Side-chain swaps in an antibody Fv against an FHA domain protein

The binder covered a surface made mostly of loops, with a little helix and strand, on an FHA domain-containing protein from Onchocercidae. All structures and outcomes here were computed, so the verdicts reflect prediction rather than measured affinity.

Target sequence: MPVLAVLKGNDMDAYPVQQMNTAIGIDSSCDLNLRKIAPLCRAIAGRHAMLLFNKVTRRFELVLKHGNCFRVDGITYKNSDDSVKNILLCTCTGSSSVNYRHEIAYLHHGSIIDIGCARLIFASFF

Starting Fv (VH and VL): VH: QVQLVQSGAEVKKPGASVKVSCKASGYTFTDSIMHWVRQAPGQGLEWIGEFFVQSDASNYNEKFKSKATMTVDTSTNTAYMELSSLRSEDTAVYYCASEEDYDKNIGAEYWGQGTLVTVSS VL: DIQMTQSPSSLSASVGDRVTITCSASSSKVILYWYQQKPGKAPKLLIYDASKLQSGVPSRFSGSGSGTDYTFTISSLQPEDIATYYCQQLLDQVFTFGQGTKVEIK

Co-folded model of the target and the binder:
Amino acid sequence: MPVLAVLKGNDMDAYPVQQMNTAIGIDSSCDLNLRKIAPLCRAIAGRHAMLLFNKVTRRFELVLKHGNCFRVDGITYKNSDDSVKNILLCTCTGSSSVNYRHEIAYLHHGSIIDIGCARLIFASFF
Amino acid sequence: QVQLVQSGAEVKKPGASVKVSCKASGYTFTDSIMHWVRQAPGQGLEWIGEFFVQSDASNYNEKFKSKATMTVDTSTNTAYMELSSLRSEDTAVYYCASEEDYDKNIGAEYWGQGTLVTVSS
Amino acid sequence: DIQMTQSPSSLSASVGDRVTITCSASSSKVILYWYQQKPGKAPKLLIYDASKLQSGVPSRFSGSGSGTDYTFTISSLQPEDIATYYCQQLLDQVFTFGQGTKVEIK
């Protein structure tokens, strides 16, 4: 399958997205494992999020799975009805964002994604 | 069945070093955080530090940074803690404890039996 | 220095009594745990995230609280509950135990 997008963080090789569904987290079964770039982070779930290509809209979506939240371009996304008890562990830098949205974010070329202590830049060819 | 089996009791003189082992079985060692905790006789629990096995990275309680060194050997699923420059106040039972790395800070679910380290002249 | 206050230091109660232990966290931004340690044994995790029971823990044990004030309760004390109970906080990747509460049967 051709490269549909790239995810790049500090101190990692660029990750080529060559599939419709990309599991992101710190479980060894994830397609993109973030432990290397966030070695001591306690804010990343095993299967934290899923990067999906929506064939109907032809857009990439970041969907929250077992993670408490993630950020895209400064906006915090979390599960509906989730307790805010674990929001302290959303990012390692302590954000003051008051904008919370549901667990799906639409990505564009240049989107900045924060998952725990990991910061990724998304680059799309569509 | 998950087990953490620690090495046996040690008697040391002041100034010596000791290395305590903790062999893990019954779970995926590389998906865990290994904690070390000590308890002096008749006293409470003190957290020494944590080792993230997947990333080979450690985080120490500031009190123990110059005293303790945590390592792992993934080929044998064994964690180690070395204590240097032992003093009488280091006499304690030392525990290893395992936490799952990717579950929402559930805490140290499995504990070793403890290793008594006695430091006396 | 991060400090936790756990109260009381010890207590004595009868079988069937409700037992309450309190713990003051050093910040409102903590994750809080409760451990049980029976004499001569390793600690056992009972409660994580203040109120969530670990698998296999009897329902007579409970936890509550938020911010800095946390409470651990045994709804009906049993003979096998003789132990020392510790709170533990996680704050900024540093774990700190309370000093412990020794629970005895009258």

H: and L: mark the binder's heavy and light chains, and unprefixed residues belong to the target. Numbering runs sequentially along each chain. Each mutant was built from and compared with the parent sequence, meaning the best design up to that point.

1. The first mutant combined H:Phe52Tyr, H:Asn105Phe and L:Gln93Gly. H:Phe52 (CDR-H2) had rested against Arg35, Leu40 and Arg42, H:Asn105 (CDR-H3) had hydrogen-bonded to Arg42, and L:Gln93 (CDR-L3) to the Leu40 backbone. The set likely made a looser binder and was dropped. The tyrosine hydrogen-bonded to Leu40 and Arg42, but the phenylalanine offered only packing and the glycine lost contact. Giving up two polar side chains may have outweighed the gains.

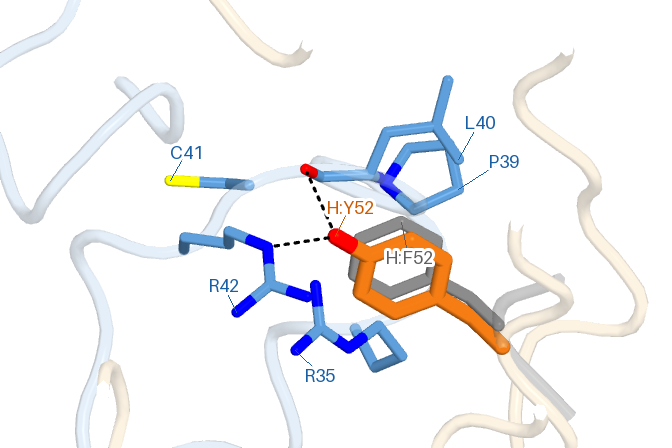
H:Phe52Tyr near Arg35, Leu40 and Arg42, with the old side chain gray, the new one orange and target residues blue. Here and below, any dashes link polar atoms that lie close in one sampled model; the text counts only contacts that most of the models share.

2. Next came H:Asp31Tyr, H:Asp101Glu and L:Ile31Tyr. The old residues had, respectively, grazed Ser28, formed a salt bridge with Arg35 and leaned on Leu89. Probably, the swaps left the binder holding just as tightly, and the parent stayed. H:Tyr31 added a hydrogen bond to Ser28, while the glutamate kept the salt bridge and L:Tyr31 still met Leu89, so the existing roles were largely preserved.

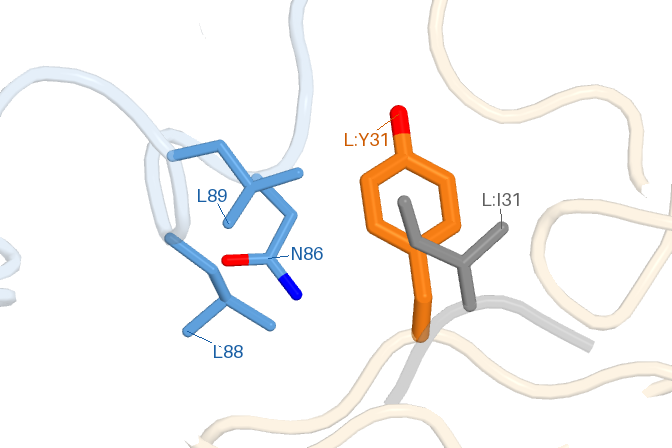
L:Ile31Tyr beside Leu88 and Leu89.

3. H:Glu99Leu and H:Asn105Asp changed two CDR-H3 partners of Arg42, one a salt bridge and the other a hydrogen bonder. The pair was predicted to reduce affinity and was discarded. No reliable pose emerged. Leucine cannot pair with a positive charge, which made it a plausible culprit, though it was not tested alone.

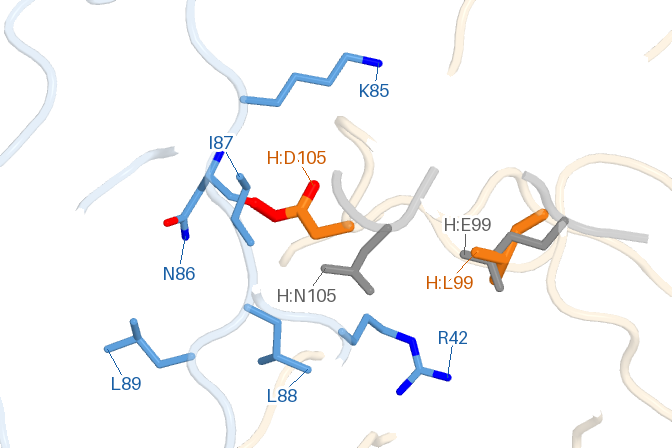
H:Glu99Leu and H:Asn105Asp with Arg42 and the stretch from Lys85 to Leu89.

4. H:Asn105Asp was then paired with H:Tyr102Gly, where the ring had lain against Ile26 and Gly46 and the backbone had hydrogen-bonded to Gly46. In the model this appeared to boost binding, and the mutant became the parent sequence. Glycine kept the backbone bond, and H:Asp105 joined H:Glu50 and H:Glu99 in salt-bridging Arg42. The extra acid may have helped, or the ring's removal may have let the loop settle, since H:Asp101 now reached Ile26.

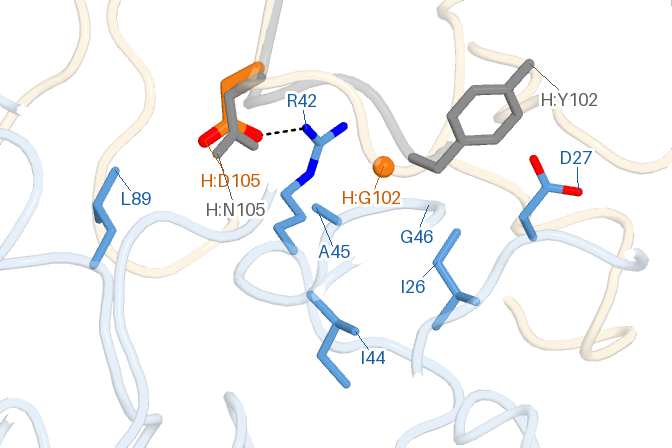
H:Tyr102Gly and H:Asn105Asp near Ile26, Arg42 and Gly46.

5. H:Glu50Asp shortened the CDR-H2 acid that bridged to Arg42. The model indicated severely impaired binding, so the glutamate stayed. The complex could no longer be placed with confidence. With the charge unchanged, this suggested that reach mattered, as aspartate is one methylene shorter.

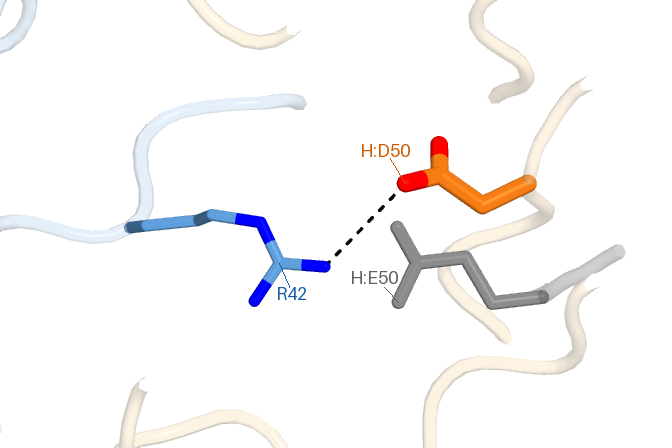
H:Glu50Asp next to Arg42.

6. H:Glu50Gln took the charge off that same salt bridge, alongside L:Leu90Asn at a residue that only brushed Arg42. Checked in silico, it looked like a major downgrade and was set aside. Again there was no dependable pose. Position 50 seemed to need charge as well as length, although the light-chain swap could have contributed.

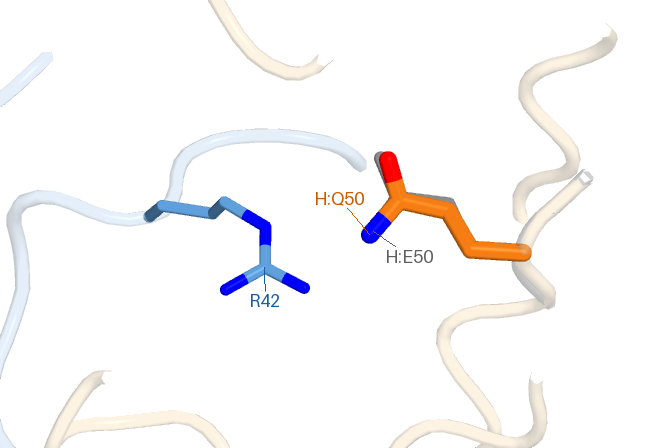
H:Glu50Gln near Arg42, laid onto the earlier design's pose.

7. H:Lys104Arg replaced a CDR-H3 lysine in marginal contact with His66 and Asn68. It likely made the binder neither tighter nor looser, and was not kept. Arginine hydrogen-bonded to the His66 backbone, but trading one long, flexible cation for another apparently changed little.

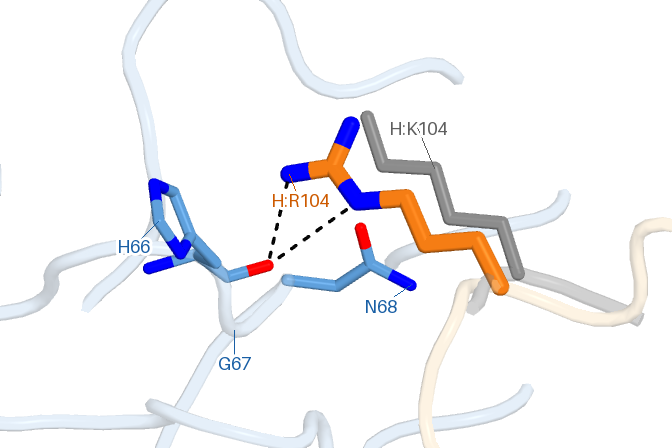
H:Lys104Arg beside His66, Gly67 and Asn68.

8. This mutant carried H:Asn59Tyr, L:Gln93Gly and L:Phe95Asn. H:Asn59 had skimmed Leu40, L:Gln93 had bonded to the Leu40 backbone, and both light-chain residues had pressed against Arg42. Probably, the trio left the binder holding far less tightly, and it was rejected. No trustworthy pose remained. Stripping the CDR-L3 wall from around Arg42 was one possible cause, and crowding by the tyrosine another.

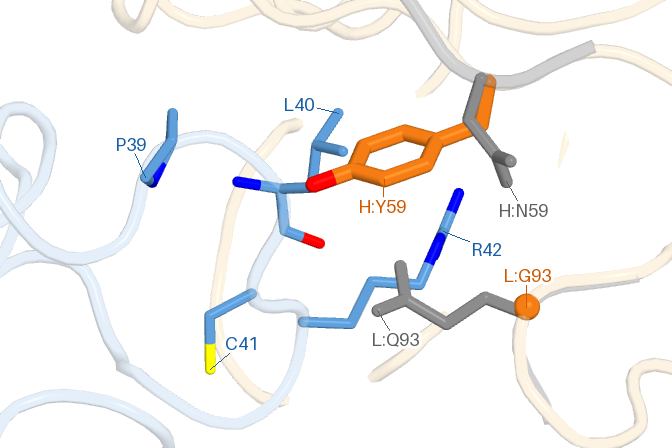
H:Asn59Tyr and L:Gln93Gly near Leu40 and Arg42, laid onto the earlier design's pose.

9. H:Asp31Ser removed a CDR-H1 acid lying close to the like-charged Asp27, and L:Phe95Tyr added a hydroxyl to a ring that flanked Arg42. The predicted effect was strongly affinity-reducing, so the parent stood. The pose became uncertain. Relieving repulsion would normally help, so I suspected there was no room for the hydroxyl, but the swaps were not separated.

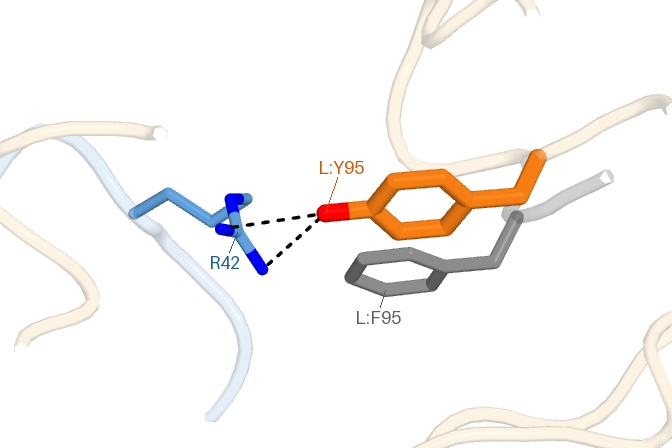
L:Phe95Tyr next to Arg42.

10. H:Lys104Tyr returned to the lysine that had scarcely reached His66 and Asn68. By computation it appeared to strengthen binding, and it was carried forward. The ring settled against Ala43, Ala45, Gly67, Asn68 and Lys85, and the tyrosine hydrogen-bonded to the Asn68 backbone. A broad aromatic face seemed to suit these small residues better than either cation had, even though light-chain contacts with Leu89 and Lys85 were lost.

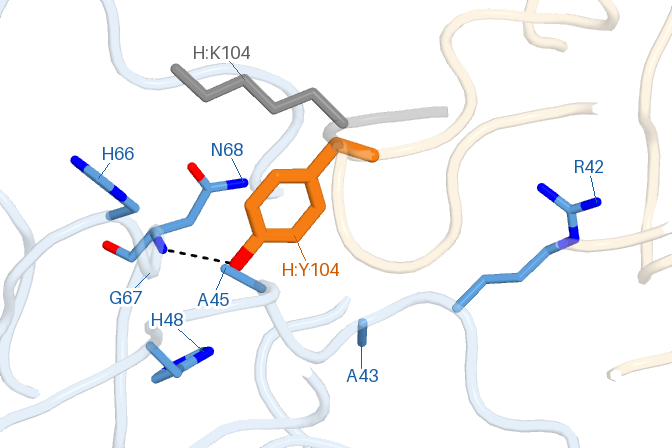
H:Lys104Tyr among Ala43, Ala45, Gly67 and Asn68.

11. H:Asp56Gly altered a CDR-H2 residue with no lasting target contact. The model returned essentially unaltered binding, and the aspartate was retained. Glycine made no contact either, consistent with a position outside the interface.

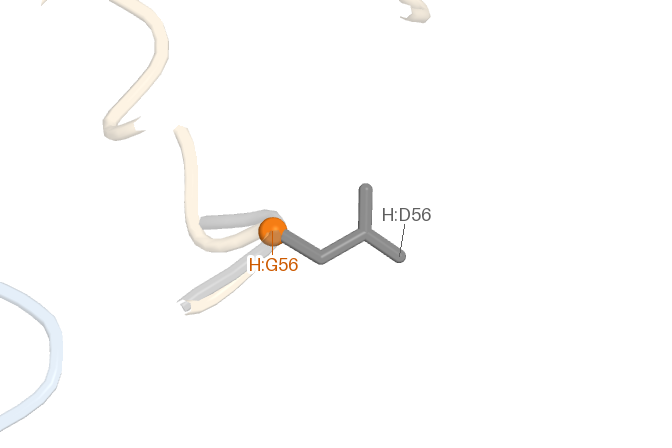
H:Asp56Gly, with no target residue close enough to be drawn.

12. H:Phe52Tyr, H:Asn59Gly and H:Tyr104Phe came together. H:Phe52 had touched Arg35, Leu40 and Arg42, H:Asn59 had grazed Leu40, and H:Tyr104 had held the patch around Asn68. In silico this looked like a downgrade, and it went no further. H:Tyr52 gained hydrogen bonds but left Arg35, and glycine made no steady contact. H:Phe104 lost the Asn68 backbone bond along with Ala43 and Lys85, hinting that the hydroxyl had anchored the ring.

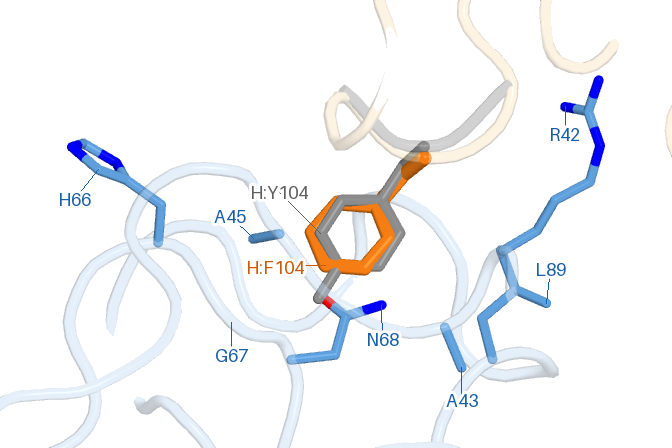
H:Tyr104Phe near Ala45, Gly67 and Asn68.

13. The next swaps were H:Thr28Leu, H:Glu109Gln and L:Ile31His. H:Thr28 had just brushed Ser28, and the other two had no steady contact in this parent. Together they likely made a tighter binder, which became the parent sequence. L:His31 (CDR-L1) now lay against Leu88, while the heavy-chain positions stayed as peripheral as before. That packing may have helped, but the contacts explained little else.

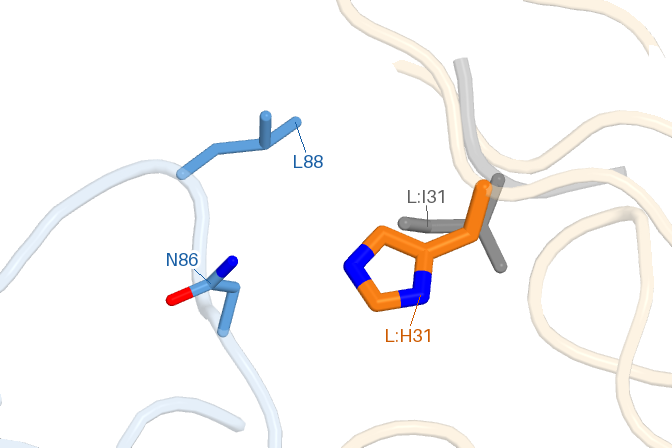
L:Ile31His beside Asn86 and Leu88.

14. H:Leu28Thr and H:Tyr104Lys restored two starting residues. The leucine had skimmed Ser28, and the tyrosine's patch now included Ile87. Probably, the pair left the binder holding less tightly, so neither was kept. Lysine managed only a hydrogen bond to the His66 backbone. The H:Asp103 salt bridge with Lys85 and the H:Asp31 bonds to Ser28 also vanished. Losing the ring was the likelier cause, given mutant 10.

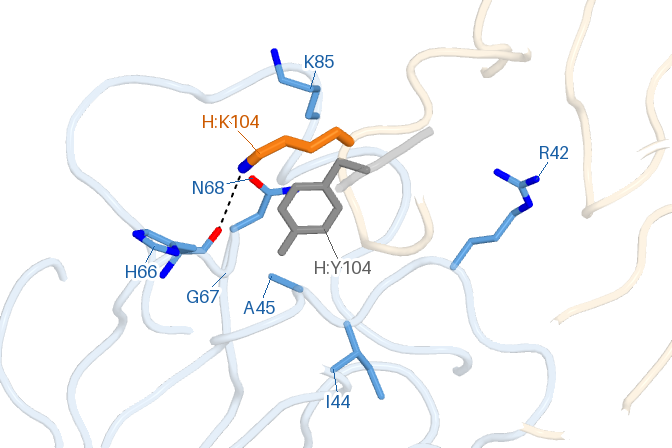
H:Tyr104Lys near Ala45, His66, Asn68 and Lys85.

15. H:Gln54His and H:Gly102Ile followed. H:Gln54 had hydrogen-bonded to Asn33 and the Ile26 backbone while resting on Arg35, and H:Gly102 had bonded backbone to backbone with Gly46. The prediction was sharply affinity-reducing, and the parent stayed. The pose shifted, both new residues leaned on Ile26, and those three hydrogen bonds disappeared, though others formed. Bulk alone was an unlikely explanation, since H:Tyr102 had kept the Gly46 bond. Isoleucine's branching or the loss of the glutamine amide may have been responsible.

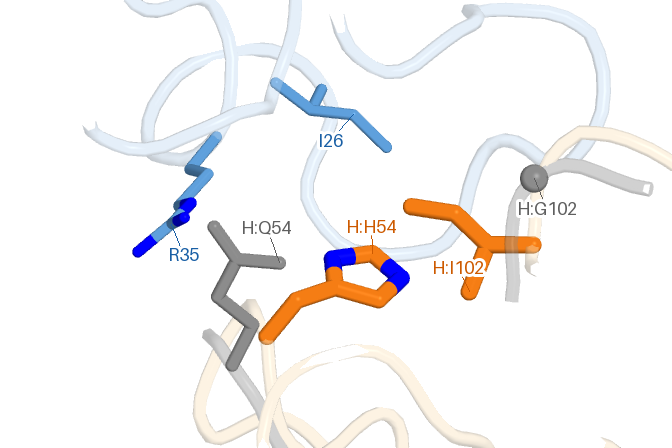
H:Gln54His and H:Gly102Ile near Ile26 and Arg35, with the old binder laid onto the new pose.

16. H:Leu28Gly, H:Ala57Tyr and L:Val30Ala were tried together. H:Ala57 had sat against Pro39 and Leu40, while the leucine and valine had only grazed Ser28 and Leu88, respectively. In the model the set appeared to compromise binding badly, and it was dropped. It gave no convincing pose, perhaps because tyrosine could not fit where a methyl group had.

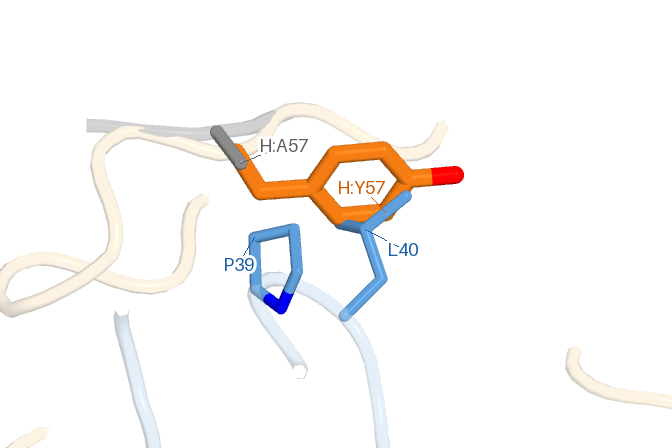
H:Ala57Tyr near Pro39 and Leu40, laid onto the earlier design's pose.

The best design overall was mutant 13, predicted to bind far better than the start and with a confidently modelled interface. It carried H:Thr28Leu, H:Tyr102Gly, H:Lys104Tyr, H:Asn105Asp, H:Glu109Gln and L:Ile31His.

Final sequence: VH: QVQLVQSGAEVKKPGASVKVSCKASGYLFTDSIMHWVRQAPGQGLEWIGEFFVQSDASNYNEKFKSKATMTVDTSTNTAYMELSSLRSEDTAVYYCASEEDGDYDIGAQYWGQGTLVTVSS VL: DIQMTQSPSSLSASVGDRVTITCSASSSKVHLYWYQQKPGKAPKLLIYDASKLQSGVPSRFSGSGSGTDYTFTISSLQPEDIATYYCQQLLDQVFTFGQGTKVEIK

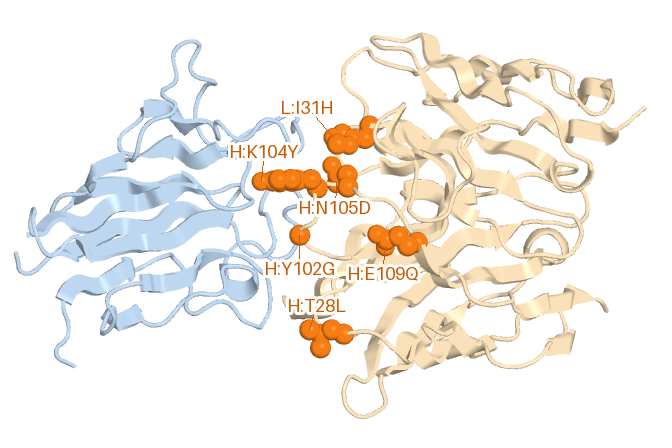
The final complex, with the target pale blue, the binder pale orange and side chains that differ from the start as orange spheres.

Above all, the predictions favored surrounding Arg42 with acids (H:Glu50, H:Glu99 and H:Asp105) and flanking it with H:Phe52 and L:Phe95. They also favored tyrosine at H:104 for the patch around Ala45 and Asn68, which was the one gain isolated by a single swap. The preferred design paired H:Asp101 with Arg35 and H:Asp103 with Lys85, and kept hydrogen bonds from H:Gln54, L:Gln93 and the H:Gly102 backbone. Small residues at H:55 and H:57 lay against Pro39, and L:His31 met Leu88.

The clearest thing to avoid was shortening H:Glu50. On the weaker evidence of combined swaps, the predictions also disfavored neutralizing the acids around Arg42, adding hydroxyls to its flanking rings, enlarging H:Ala57, and disturbing the hydrogen bonds to the backbones of Ile26, Leu40 and Gly46.